Biochemist: The target is heat-shock protein 101 from the Terrabacteria group, possibly just one domain of it. The binder is an antibody Fv, numbered sequentially along each chain.

Target: MKCFSDPYLTLSFINTKLRDQYASLDVLCEDLNLNKEEVLKQLKTIDYIYDETKNAFVYRQMHSF

Starting design: VH: EVQLVQSGAEVKKPGASVKVSCKASGYNIIYFDLHWVRQAPGQGLEWIGYILPFPGFPTYRRKFQGRVTMTADTSTSTVYMELSSLRSEDTAVYYCARGLGFYKRGVVFAYWGQGTLVTVSS VL: DVQVTQSPSSLSASVGDRVTITCRSSQSLVDVSGINYLSWYLHKPGKAPQLLIYEASTRASGVPDRFSGSGSGTDFTLTISSLQPEDFATYYCQQYYSVPWTFGQGTKVEIK

Where is the site?

Structural biologist: Mostly on a helical stretch from target Y8 to D20, with loop residues F4, D6, T53 and K54 and strand residues N55 and A56. All structures and binding effects here are computed and have not been tested experimentally.

Biochemist: Evaluate heavy-chain Y50F: better binder, worse binder, or equivalent?

Structural biologist: A worse binder, by prediction. In CDR-H2, the tyrosine lies against target T16 and D20 and hydrogen-bonds to D20. Phenylalanine lacks the hydroxyl for that bond, which may explain the loss, though this design cannot be placed reliably on the target.

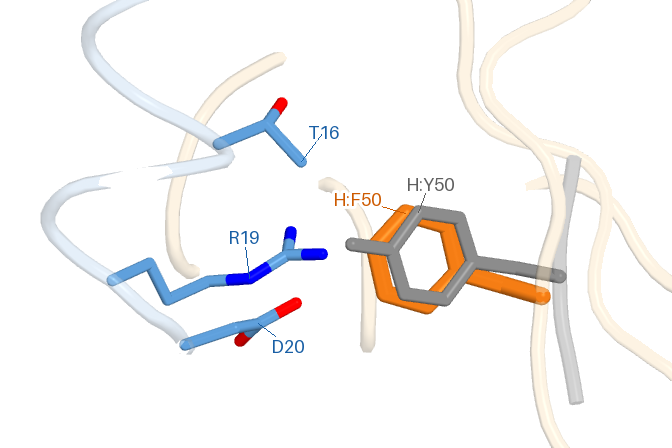
Heavy-chain Y50F near target T16, R19 and D20, with the old side chain gray, the new one orange and target residues blue. Here and below, any dashes link polar atoms that lie close in one sampled model; only those that persist from model to model count as bonds in the text.

Biochemist: Does heavy-chain I30V favor or disfavor binding?

Structural biologist: Neither, in the model. Both side chains touch target L9 from CDR-H1, so the smaller hydrophobic group seems sufficient, although heavy-chain L52 loses contact with target T16. The starting design stays.

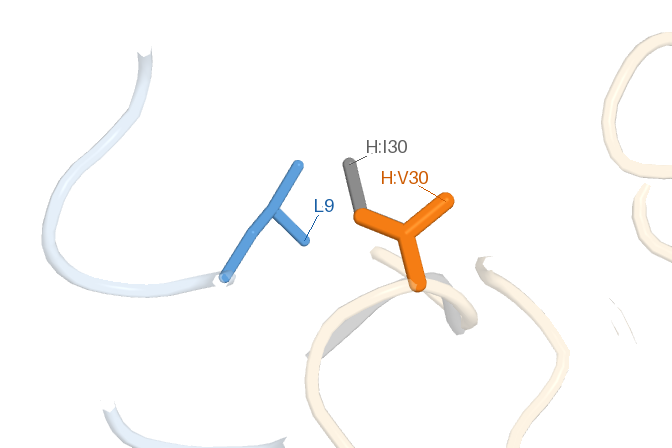
Heavy-chain I30V beside target L9.

Biochemist: Give a verdict on heavy-chain F32N: tighter, looser, or the same?

Structural biologist: Much looser, as predicted binding goes. This CDR-H1 phenylalanine only grazes target S12, and the asparagine design has no dependable pose. Target contacts don't explain so large a loss; perhaps the ring supports the loop's shape.

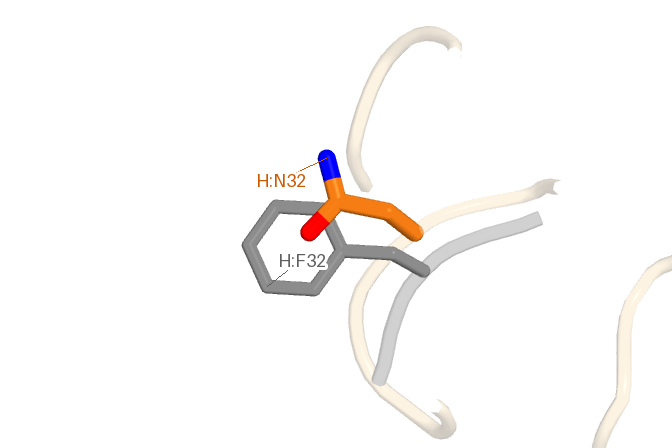
Heavy-chain F32N, with the variant laid onto the earlier design's pose.

Biochemist: Up, down, or flat: how does heavy-chain F102N affect binding?

Structural biologist: Up, in the prediction. The CDR-H3 phenylalanine has no consistent target contact, whereas asparagine hydrogen-bonds to target N15. Pairing one amide with another probably makes better use of this position. This becomes the best design so far, and the swap carries forward.

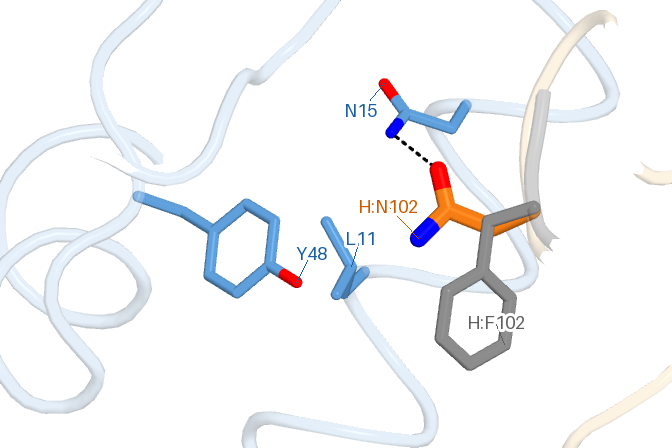
Heavy-chain F102N with target L11, N15 and Y48.

Biochemist: Against that design, is heavy-chain K104Q better, worse, or equivalent?

Structural biologist: A far worse predicted binder. The CDR-H3 lysine only brushes target R19, and with glutamine the antibody's placement is uncertain. The swap removes a positive charge, but the contacts don't reveal why that would matter.

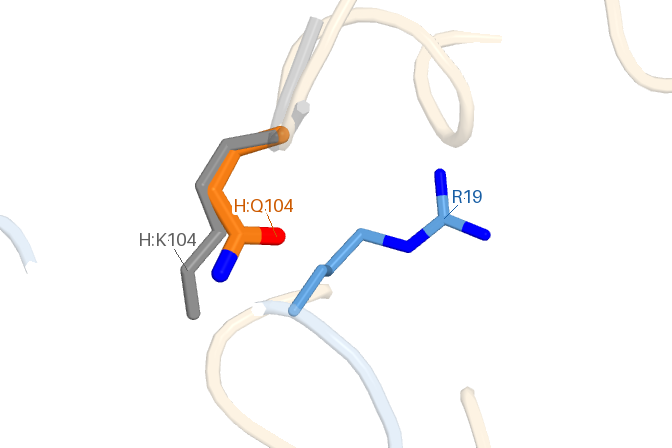
Heavy-chain K104Q beside target R19.

Biochemist: Comment on whether heavy-chain Y31V favors or disfavors binding.

Structural biologist: It strongly disfavors modeled binding. The CDR-H1 tyrosine hydrogen-bonds to target D6 and nestles against D6, Y8 and L9. Valine retains only the backbone hydrogen bond to target S12, presumably because it lacks both the reach and the hydroxyl.

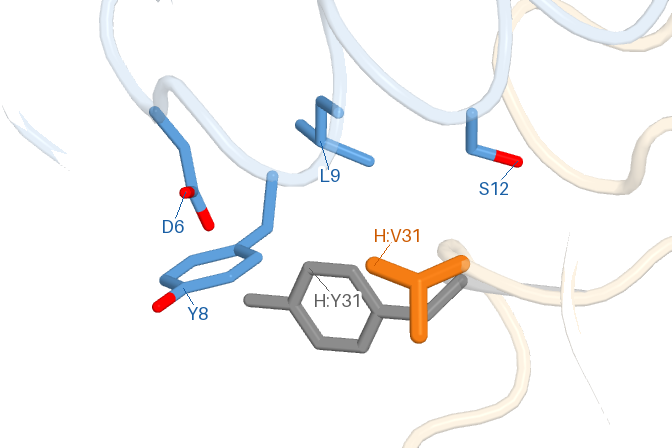
Heavy-chain Y31V among target D6, Y8, L9 and S12.

Biochemist: Your verdict on light-chain S33D: tighter, looser, or the same?

Structural biologist: About the same, computationally. The CDR-L1 serine hydrogen-bonds to target K54. Aspartate rests against that lysine and forms a salt bridge, but also approaches target D51, so repulsion may cancel the attraction. Serine stays.

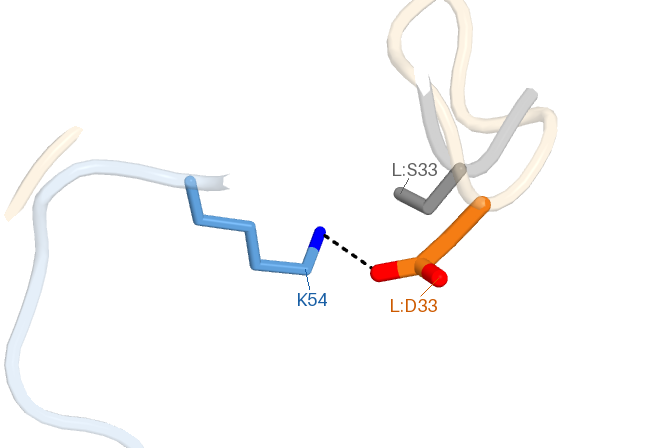
Light-chain S33D beside target K54.

Biochemist: Is binding up, down, or flat with heavy-chain F57Y?

Structural biologist: Predicted to be flat. In the best design so far, this CDR-H2 phenylalanine leans on target F13. Tyrosine touches both F13 and K17, but the added contact apparently brings little, and the swap is not kept.

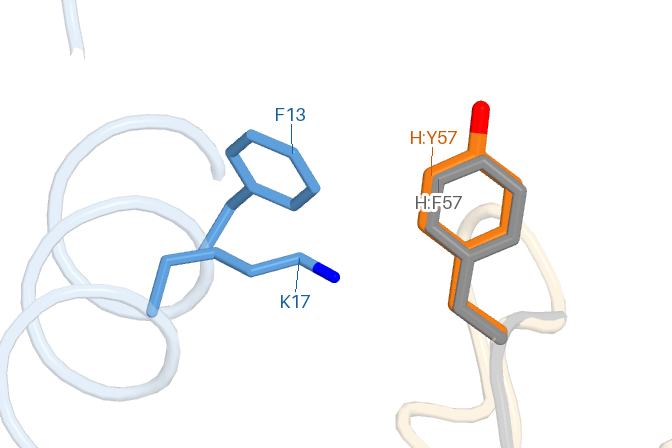
Heavy-chain F57Y with target F13 and K17.

Biochemist: Evaluate heavy-chain G106S: better, worse, or equivalent?

Structural biologist: Equivalent, in the model. The CDR-H3 glycine hardly meets target R19, while serine hydrogen-bonds to it. That arginine already has several partners, so another may add little. Glycine remains.

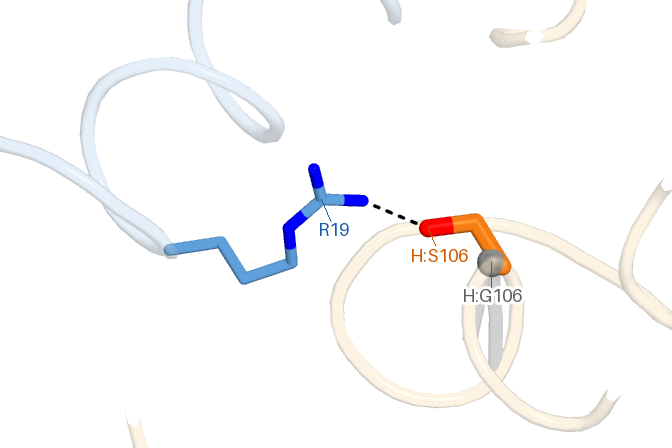
Heavy-chain G106S beside target R19.

Biochemist: Does heavy-chain Y103F favor or disfavor binding?

Structural biologist: It is expected to do neither. Either ring, in CDR-H3, sits against target N15, R19, N55 and A56, and the backbone hydrogen bond to R19 persists. The hydroxyl's bonds to the backbone of target K54 and N55 disappear, so they seem dispensable. Tyrosine is retained.

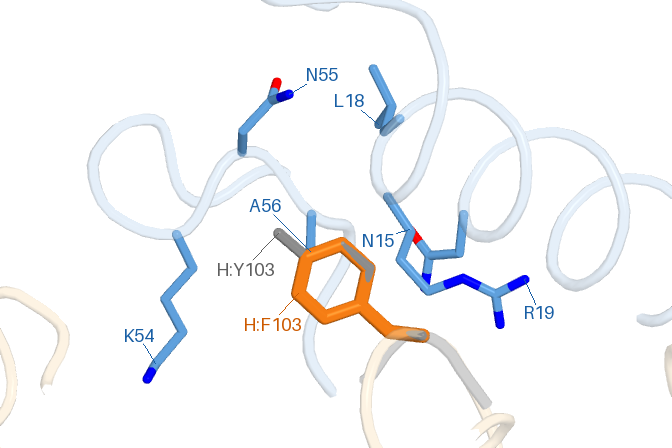
Heavy-chain Y103F among target N15, L18, R19, K54, N55 and A56.

Biochemist: Tighter, looser, or the same for heavy-chain D33Y?

Structural biologist: Far looser, by prediction. The CDR-H1 aspartate forms a salt bridge with target R19, which tyrosine trades for contact with target T16. Heavy-chain I30, L52 and F54 also lose their respective contacts with target L9, T16 and F4, while heavy-chain F57 gains target M1 and heavy-chain K104 gains target R19. Besides removing the charge, the bulky ring probably shifts the interface.

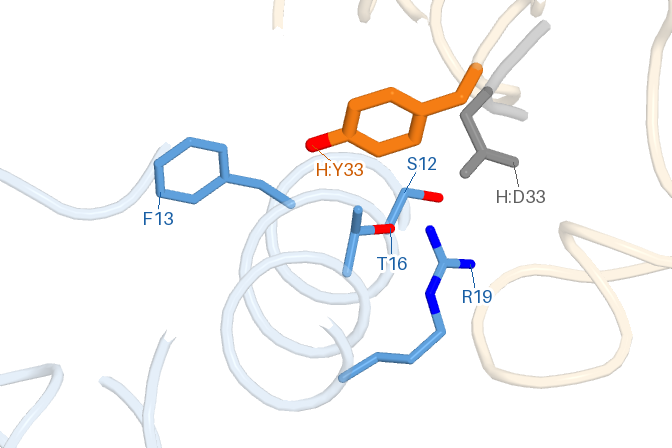
Heavy-chain D33Y with target S12, F13, T16 and R19.

Biochemist: Does heavy-chain Y31K send binding up or down, or leave it flat?

Structural biologist: Sharply down, in the computation, with no trustworthy pose to inspect. Lysine is long, but a flexible, charged chain probably cannot reproduce the tyrosine's fit against target D6, Y8 and L9, even with an acid nearby. As with valine, the ring and its hydroxyl are gone.

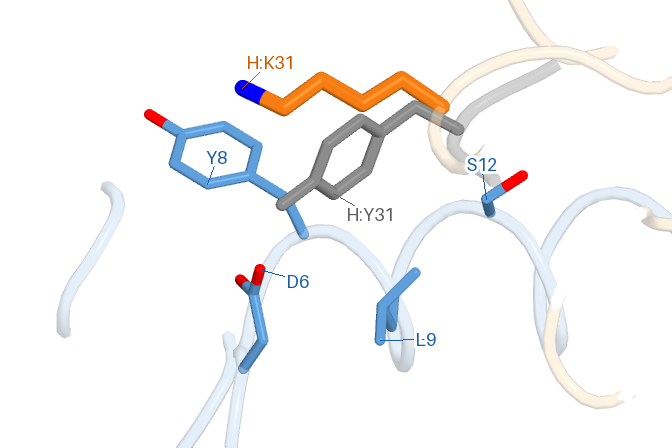
Heavy-chain Y31K among target D6, Y8, L9 and S12.

Biochemist: Is heavy-chain F57D a better binder, a worse one, or equivalent?

Structural biologist: A better binder, as modeled. The ring's contact with target F13 gives way to a salt bridge with target K17. Tyrosine reaches that lysine without benefit, which suggests that complementary charge is what helps. This swap joins heavy-chain F102N in the best design so far.

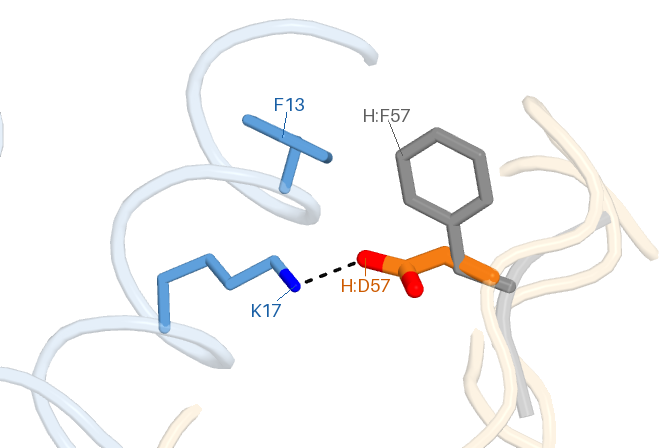
Heavy-chain F57D with target F13 and K17.

Biochemist: Comment on light-chain Y37A: does it favor or disfavor binding?

Structural biologist: It heavily disfavors predicted binding. The CDR-L1 tyrosine only skims target K54, and alanine makes no lasting contact. However, K54 also loses its salt bridge with light-chain D31 and its hydrogen bond with light-chain S33, so the ring may hold those neighbors in position. A gained contact between heavy-chain P55 and target F4 does not compensate.

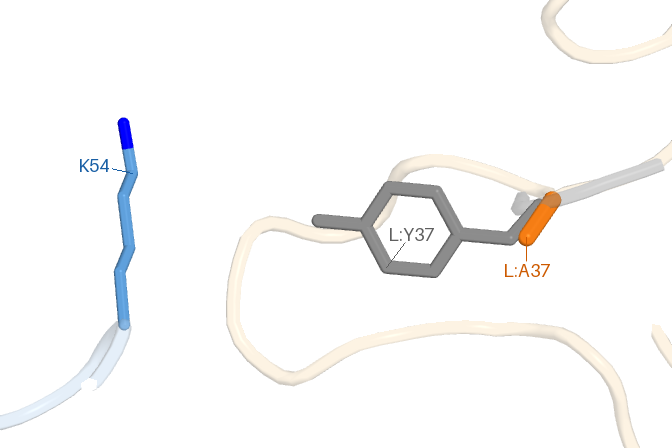
Light-chain Y37A beside target K54.

Biochemist: Give a verdict on light-chain V99K: tighter, looser, or the same?

Structural biologist: Much the same, in the prediction. The CDR-L3 valine scarcely reaches target D20 in the best design so far. Lysine lies against it without forming a salt bridge, which may be why the opposite charge brings no gain. Valine stays.

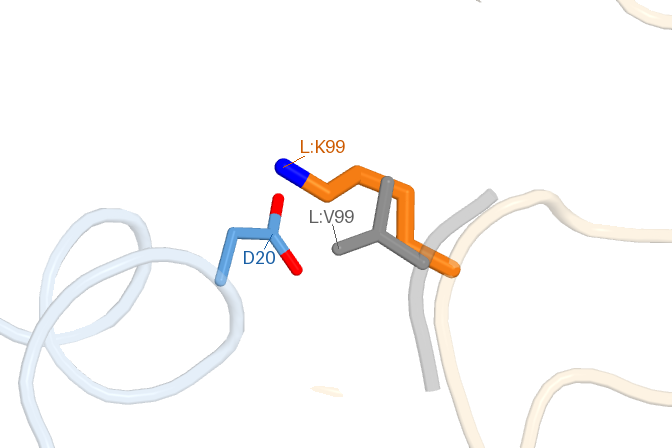
Light-chain V99K beside target D20.

Biochemist: Up, down, or flat for heavy-chain Y50N?

Structural biologist: Up, according to the model. Asparagine gives up the ring's packing against target T16 and D20 but still hydrogen-bonds to D20. Heavy-chain D33 now touches target T16 and heavy-chain K104 settles against target R19, although D33 also nears the like-charged target D20, and light-chain W101 loses contact with D20. Taken with the phenylalanine design, this suggests that the hydrogen bond matters and that a smaller donor lets its neighbors fit more closely. This is now the best design so far.

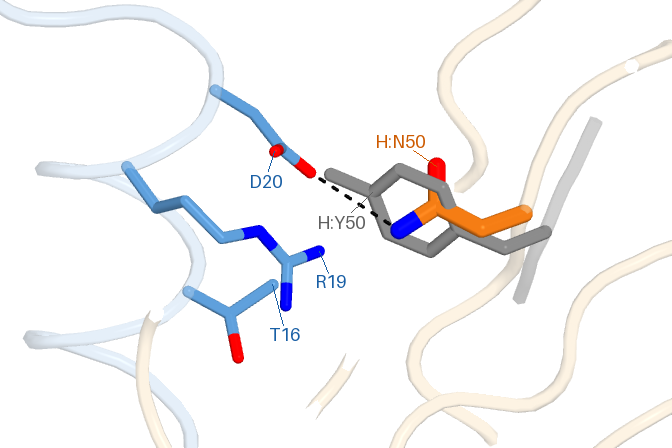
Heavy-chain Y50N near target T16, R19 and D20.

Biochemist: Evaluate heavy-chain Y103G: better, worse, or equivalent?

Structural biologist: Roughly equivalent in predicted binding. Glycine loses all the side-chain contacts with target N15, R19, K54, N55 and A56, keeping only the backbone hydrogen bond to R19. Tyrosine, phenylalanine and glycine share that bond, so it may be what counts, though the contacts don't explain why losing so much packing costs so little. Tyrosine stays.

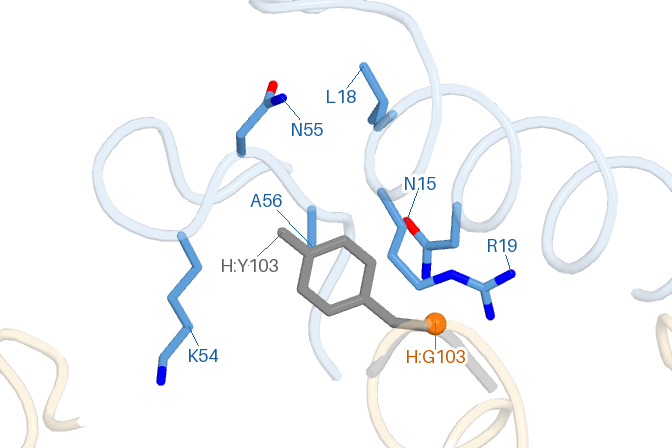
Heavy-chain Y103G among target N15, L18, R19, K54, N55 and A56.

Biochemist: Which design is best overall?

Structural biologist: The one combining heavy-chain F102N, F57D and Y50N. It is predicted to bind far better than the start, and its interface is modeled with confidence.

Final design: VH: EVQLVQSGAEVKKPGASVKVSCKASGYNIIYFDLHWVRQAPGQGLEWIGNILPFPGDPTYRRKFQGRVTMTADTSTSTVYMELSSLRSEDTAVYYCARGLGNYKRGVVFAYWGQGTLVTVSS VL: DVQVTQSPSSLSASVGDRVTITCRSSQSLVDVSGINYLSWYLHKPGKAPQLLIYEASTRASGVPDRFSGSGSGTDFTLTISSLQPEDFATYYCQQYYSVPWTFGQGTKVEIK

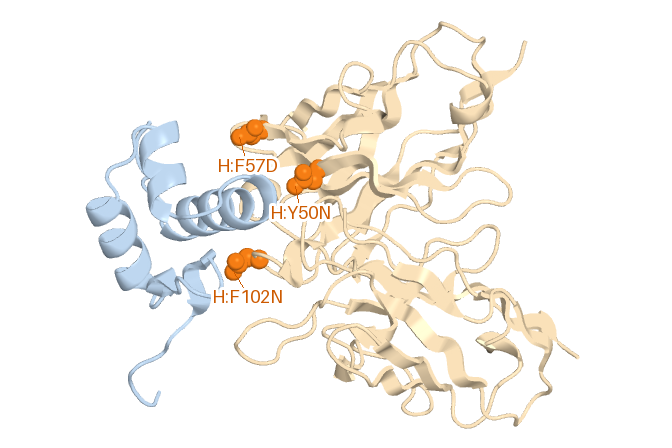
The whole final complex, with the target pale blue, the binder pale orange and the side chains from heavy-chain Y50N, F57D and F102N as orange spheres.

Biochemist: So what does this target want from a binder?

Structural biologist: The predictions favor short polar partners for the helix's polar residues: on the heavy chain, aspartates at 33 and 57 for target R19 and K17, and asparagines at 50 and 102 for target D20 and N15. They also favor heavy-chain Y31 against target D6, Y8 and L9. Heavy-chain I30, L52, F54 and P55 cover the hydrophobic patch of target F4, L9 and F13, while light-chain D31 and S33 hold target K54. Heavy-chain 103 looks tolerant, with its backbone bond surviving each swap.

They argue against a bulky, uncharged residue at heavy-chain 33, losing the tyrosine at heavy-chain 31, or removing the hydrogen-bonding group at heavy-chain 50. They also favor leaving heavy-chain F32, heavy-chain K104 and light-chain Y37 alone, since slight contact with the target does not make a residue safe to replace.